# Fitting a nanobody to the thioesterase YbgC

A phenylalanine sits in a loop beside a lysine and an arginine on the target, the acyl-CoA thioester hydrolase YbgC from Spirochaetota. Nearby strands and a second loop mix hydrophobic residues with more lysines.

Target sequence: MHIFPVRVYYSDTDCGGIVYHARYLDFAEHARTELLREIAQRHRFDGNQSAMLNLSKTGFVVKSITIDYRKPAKLDDLLEVRTTVTSMKRFSMTLTQQVFKDEDLIADLLVKVAAIHLDTLKPQPLGDDLQKAFLGG

Starting nanobody: QVQLQESGGGLVQPGGSLRLSCAASGSSISEYLAGWYRQAPGKQREPVAISQDYSPGIYAEPVKGRFTISRDNAQNKVYLQMNSLKPEDTAVYYCWLLNFDTGEESWGQGTQVTVSS

Here is the predicted structure of the unmutated complex.
Amino acid sequence: MHIFPVRVYYSDTDCGGIVYHARYLDFAEHARTELLREIAQRHRFDGNQSAMLNLSKTGFVVKSITIDYRKPAKLDDLLEVRTTVTSMKRFSMTLTQQVFKDEDLIADLLVKVAAIHLDTLKPQPLGDDLQKAFLGG
Amino acid sequence: QVQLQESGGGLVQPGGSLRLSCAASGSSISEYLAGWYRQAPGKQREPVAISQDYSPGIYAEPVKGRFTISRDNAQNKVYLQMNSLKPEDTAVYYCWLLNFDTGEESWGQGTQVTVSS
Repeated sequence: MHIFPVRVYYSDTDCGGIVYHARYLDFAEHARTELLREIAQRHRFDGNQSAMLNLSKTGFVVKSITIDYRKPAKLDDLLEVRTTVTSMKRFSMTLTQQVFKDEDLIADLLVKVAAIHLDTLKPQPLGDDLQKAFLGG
Repeated sequence: QVQLQESGGGLVQPGGSLRLSCAASGSSISEYLAGWYRQAPGKQREPVAISQDYSPGIYAEPVKGRFTISRDNAQNKVYLQMNSLKPEDTAVYYCWLLNFDTGEESWGQGTQVTVSS
């Protein structure tokens, strides 16, 4: 499980003082980006240059998002986006992303992504090492 | 097996607009990643656009800001709105689906787009 902290700023709220619903999609996207960054850094540290080049050329296209809004969040709240890879396929994965304030579930996301090669936009199979990294996360 | 049929191609003047449509049959497109490719005479087939849910599509650099991909899962269709067309956009345009589970690609027959005075 990967944890990404998010502070709620004024620009994240509506005139009623609660987080505008679309902002949770951005919080979740930033969390996914940071997870990918951490995995890429791990592969670079291991000195596997071929795997680093493959990962740096791999993009994740969002096929679908389902979001359920449970509770509002407010200005200056400190949230956590908790990301878990719940299933893994050769070219795709499903993530559960939960936004928490302390122990309160604020929003719940189910995200399906496909891996593509950024230069060709062709399907990019996820190798065994990357699959282990995402599942081990 | 999903089958794809493109329509909406034709001859258009520079600066004009076209909307391509791709009708899918045999399977629901909701289980696929959807996109458009194109092939100009004598060139390799190249990506144009890939659709994303709740995010802007991913576009090849030459078409950014001019083309918009969309999909309608209920009608089982994928669309490409092409604005501010240029002669260099002349190509056969192909609808493309990727099966997330298998990596299998499905292609349409193509529709010709010609941008000329």

All structures and outcomes here are computed, with no binding measurements behind them. Each variant mutates the template, the best binder so far. Numbering is sequential along each chain, not by an antibody scheme.

## Around the target's Val61 strand

Problem: What follows from Gln52 to Met, Tyr54 to Ile and Ile58 to Tyr in CDR2, with Leu98 to Ile in CDR3? Gln52 hydrogen-bonds to the target's Val62 backbone; the others touch target Leu25, Val61, Ile65, Leu121 and Pro123.

Solution: Predicted binding is weaker, and no reliable pose emerges. Methionine cannot reproduce glutamine's hydrogen bond, which may contribute.

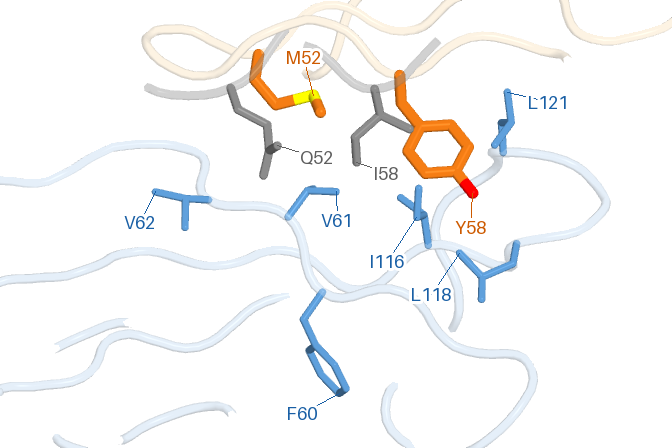
Ile58 to Tyr and Gln52 to Met near target Val61 and Leu121, with old side chains gray, new ones orange and target residues blue. Throughout, dashed lines are the polar contacts of just the one model drawn; some don't hold up in repeat predictions, and the text doesn't count them.

Problem: What about Leu33 to Val in CDR1 and Ser51 to Ile in CDR2? Leu33 rests on target Val61, which Ser51 only grazes.

Solution: The pair is predicted to be harmful, leaving the binder's placement uncertain. Valine may be too short to replace leucine.

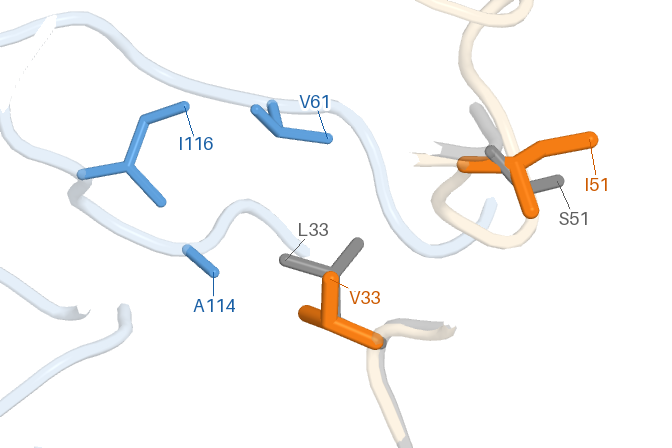
Leu33 to Val and Ser51 to Ile, overlaid on the earlier pose near target Val61 and Ile116.

Problem: How do Leu33 to Trp and Tyr54 to His fare? Leu33 meets target Val61, and Tyr54 meets target Leu25 and Ile65.

Solution: Predicted affinity falls. The contacts are unresolved, but tryptophan could crowd a space suited to leucine.

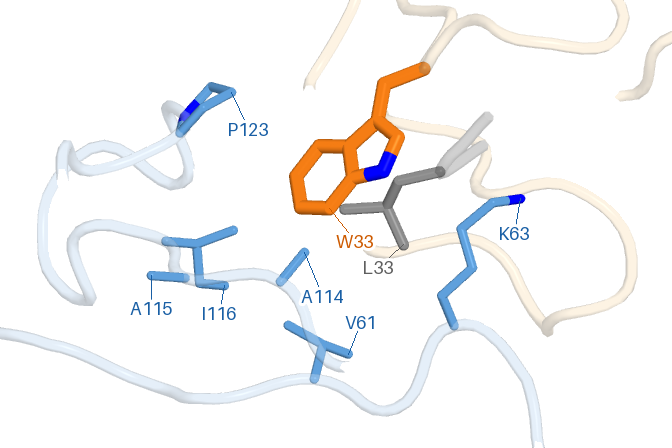
Leu33 to Trp near target Val61, Ile116 and Pro123.

Problem: What comes of Ser30 to Ile, Leu33 to Tyr, Asp53 to Asn and Asp101 to Gly? The first three line the target from Val61 to Ile65, while Asp101 touches target Lys89.

Solution: The modelled interaction gets weaker, without a dependable pose. Removing acidic groups beside a lysine-rich surface may be costly.

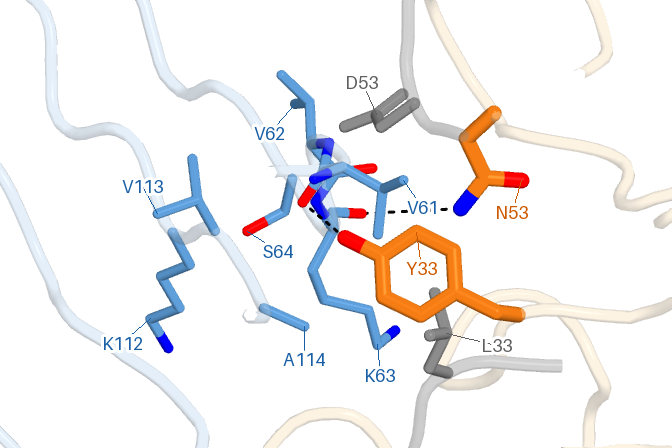
Leu33 to Tyr and Asp53 to Asn near target Val61 and Lys63.

Problem: And Gln52 to Glu, Ile58 to Leu, Leu98 to Phe and Asn99 to Asp? Gln52 and Ile58 share target Val61, Leu98 touches target Pro123, and Asn99 lacks a steady partner.

Solution: These are predicted to be harmless, but bring no gain and are not kept. Phe98 adds target Phe91 and Leu58 reaches target Ile116, while Glu52 loses the bond to the target backbone. Gains and losses may cancel.

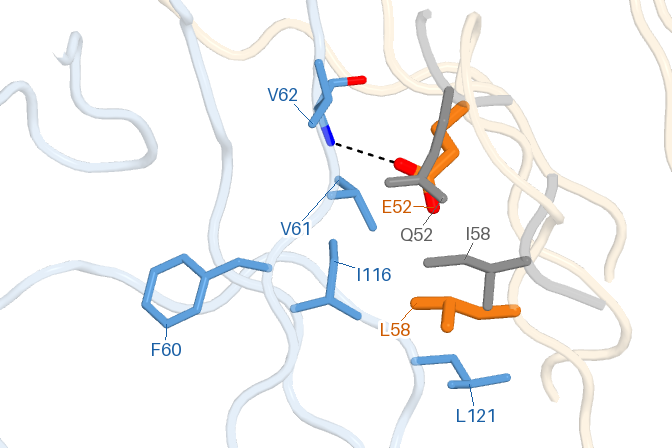
Gln52 to Glu and Ile58 to Leu near target Val61, Val62 and Ile116.

Problem: What do Tyr32 to Phe, Leu33 to Asp, Ile58 to Leu and Gly103 to Val do? Leu33 and Ile58 lie against target Val61; the other two merely brush the target.

Solution: They are predicted to be damaging, and the pose is unsettled. Placing aspartate's charge against a hydrophobic patch is a plausible cause.

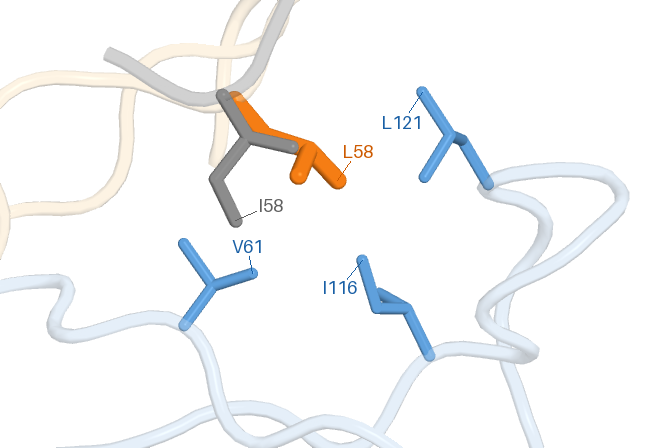
Ile58 to Leu, overlaid on the earlier pose near target Val61, Ile116 and Leu121.

## The target's Leu121 loop

Problem: How does the binder respond to Glu31 to Leu, Ser51 to Met, Gly103 to Leu and Glu105 to Asp? Only Glu105 has firm contacts, forming a salt bridge with target Lys122 and touching target Pro123.

Solution: Predicted binding is weaker. With no trustworthy pose, the contacts cannot say why.

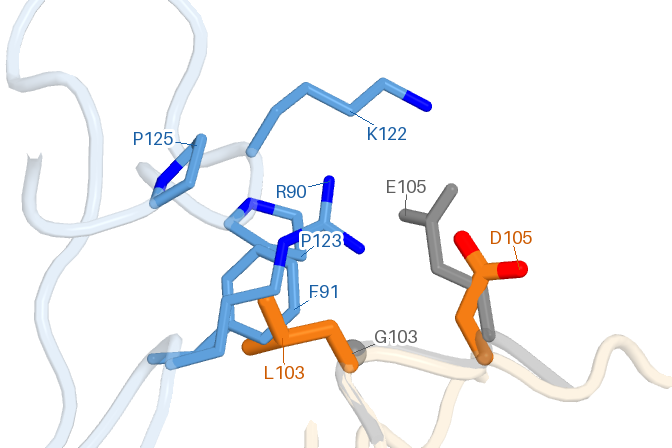
Gly103 to Leu and Glu105 to Asp, overlaid on the earlier pose near target Phe91 and Lys122.

Problem: What about Glu31 to Asn and Ile58 to Met? Glu31 skims target Lys63, and Ile58 sits against target Val61 and Leu121.

Solution: Predicted affinity rises sharply, and this variant replaces the starting design as the template. The binder shifts: Met58 keeps target Leu121, Leu33 moves to target Ile116, and Asp53 gains a salt bridge with target Lys63, which Asn31 still only skims. Flexible methionine may permit a better seating, though neither mutation is tested alone.

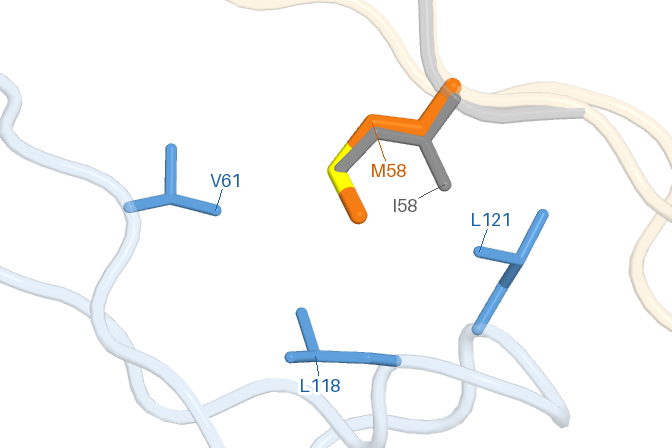
Ile58 to Met near target Val61 and Leu121, with the old binder overlaid on the new pose.

## CDR3 and the target's Phe91 loop

Problem: What follows from Tyr54 to His, Leu98 to Trp, Phe100 to Trp and Gly103 to Glu? Tyr54 now has no steady partner, Leu98 touches target Phe91, Phe100 lies on target Lys63, Val113 and Ala114, and Gly103 grazes the Phe91 loop.

Solution: The modelled interaction gets stronger, and all four are kept. Trp98 spans target Phe91, Ala114 and Pro123, while Trp100 extends to target Val61. Glu103 hydrogen-bonds to the target backbone from Arg90 to Ser92, and to that serine's side chain. Larger rings probably bury more surface while the carboxylate accepts bonds from backbone amides, but individual credit cannot be assigned.

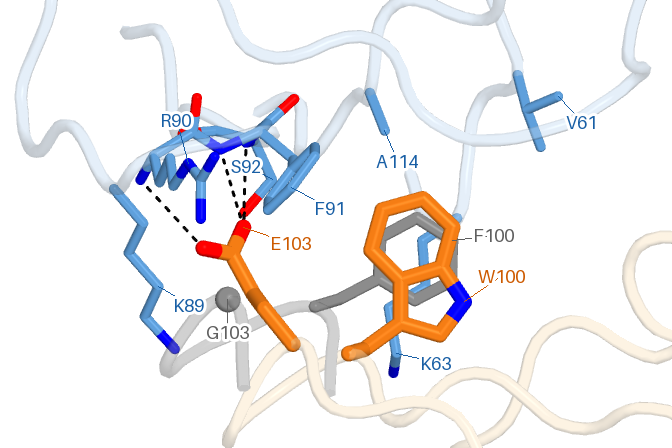
Phe100 to Trp and Gly103 to Glu near target Lys63, Phe91 and Ser92.

Problem: How do Leu33 to Val, Met58 to Leu, Glu103 to Pro and Glu105 to Tyr fare? The originals contact the target's Pro123, Ile116, Phe91 loop and Lys122, respectively.

Solution: Predicted binding is far weaker, with no convincing placement. Proline cannot supply glutamate's hydrogen bonds, a likely part of the loss.

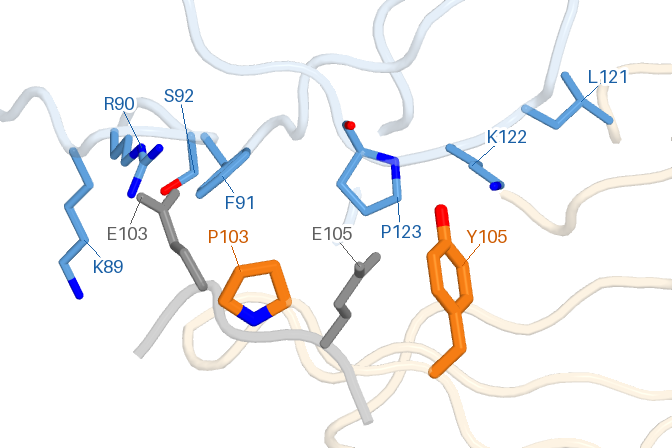
Glu103 to Pro and Glu105 to Tyr near target Phe91 and Lys122.

Problem: What do Gln52 to Leu and Glu103 to Lys do? Gln52 touches target Val61 and Lys63, and Glu103 bonds to the target's Phe91 loop.

Solution: The pair is predicted to be harmful. Leu52 keeps only target Val61, and Lys103 touches target Phe91 without the hydrogen bonds. A positive side chain probably suits this basic loop poorly.

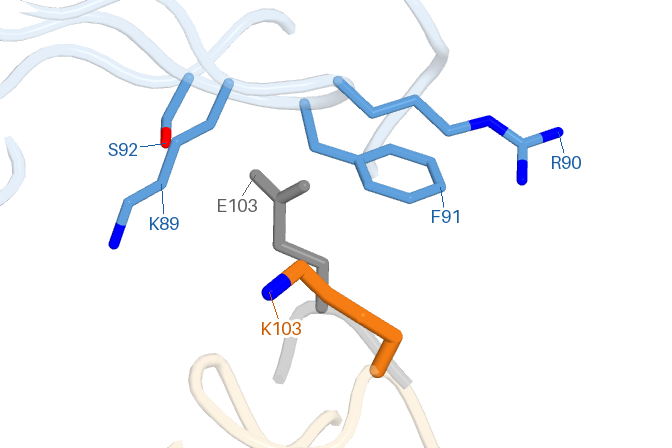
Glu103 to Lys beside target Lys89, Arg90, Phe91 and Ser92.

## Across the site, from target Lys122 to Lys63

Problem: What comes of Glu105 to Ile alone? This CDR3 glutamate forms a salt bridge with target Lys122.

Solution: The mutation is predicted to be advantageous and joins the template. Ile105 hardly reaches target Lys122, while the binder's framework Tyr37 gains packing against target Thr120 and a few other contacts lapse. The contacts offer no clear explanation; perhaps the salt bridge does not repay the cost of stripping water from its charges.

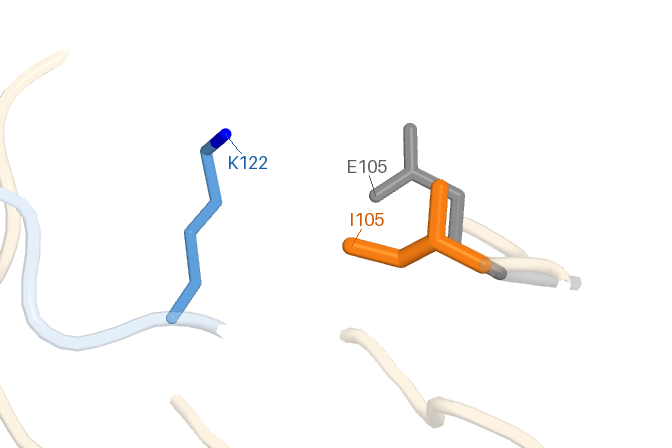
Glu105 to Ile beside target Lys122.

Problem: And Met58 to Leu alone? The methionine nestles against target Ile116 and Leu121.

Solution: It is predicted to be tolerated, with little change, so the template keeps methionine. Leu58 only brushes those residues, suggesting that close packing here is dispensable in this template.

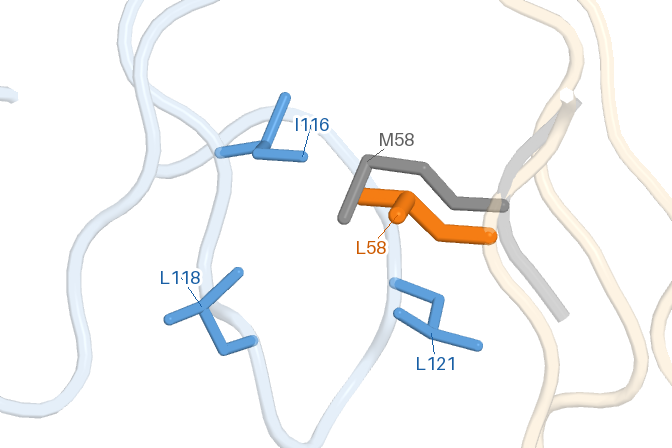
Met58 to Leu near target Ile116, Leu118 and Leu121.

Problem: What about Tyr59 to Pro and Glu103 to Val? Tyr59 grazes target Leu121, while Glu103 bonds to target Arg90, Phe91 and Ser92.

Solution: Predicted affinity falls steeply. Val103 touches target Phe91 but makes no hydrogen bonds, and Pro59 remains peripheral. The missing bonds probably matter, although proline may also strain the binder's backbone.

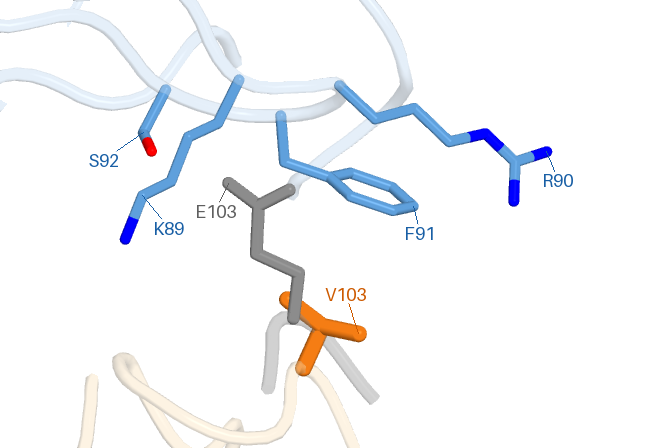
Glu103 to Val beside target Lys89, Arg90, Phe91 and Ser92.

Problem: How do Asn31 to Gln, Gln52 to Trp, Asp101 to Tyr and Ile105 to Thr fare? Asn31 hydrogen-bonds to target Lys63, and Asp101 engages target Lys89 through its backbone and target Lys112 through a salt bridge. The others make only glancing contacts.

Solution: The modelled interaction gets much weaker. Gln31 keeps its bond and Trp52 lies on target Val61 and Lys63, but Tyr101 loses both lysine bonds and Met58 loses its packing. Lost charge pairing or displacement by the bulky rings may be responsible.

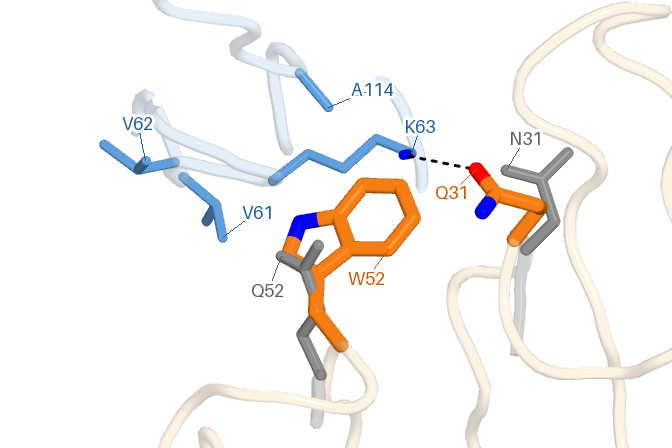
Gln52 to Trp and Asn31 to Gln near target Val61 and Lys63.

## The whole interface

The best design carries Glu31 to Asn, Tyr54 to His, Ile58 to Met, Leu98 to Trp, Phe100 to Trp, Gly103 to Glu and Glu105 to Ile. Its interface is modelled confidently, and predicted binding is far stronger than at the start.

Final nanobody: QVQLQESGGGLVQPGGSLRLSCAASGSSISNYLAGWYRQAPGKQREPVAISQDHSPGMYAEPVKGRFTISRDNAQNKVYLQMNSLKPEDTAVYYCWLWNWDTEEISWGQGTQVTVSS

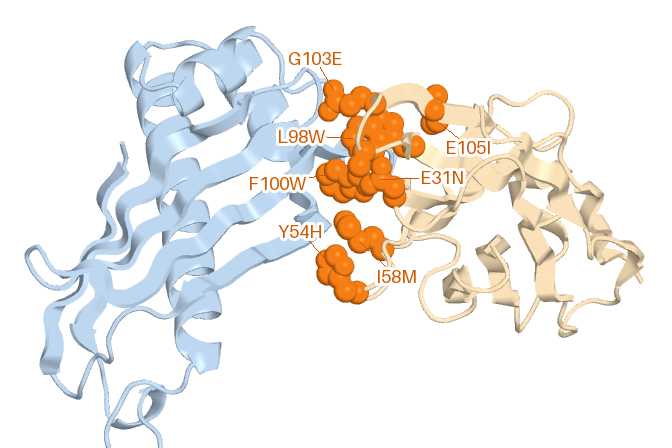
The final complex, with the target pale blue, the binder pale orange and side chains that differ from the start as orange spheres.

The predictions favor large aromatics at binder positions 98 and 100, covering target Val61, Phe91, Ala114 and Pro123. Around them, they favor Glu103 bonding to the target's Phe91 loop, Asp101 paired with target Lys112, and neutral, polar Asn31 beside target Lys63. The binder's Leu33, Tyr37, Pro47, Ile50 and Trp96 complete a largely hydrophobic face, where position 58 accepts methionine or leucine. At 105, isoleucine is preferred to glutamate.

The predictions argue against replacing the binder's Leu33 or removing its acids at 101 and 103. Every such variant has weaker predicted binding, although each also carries other mutations.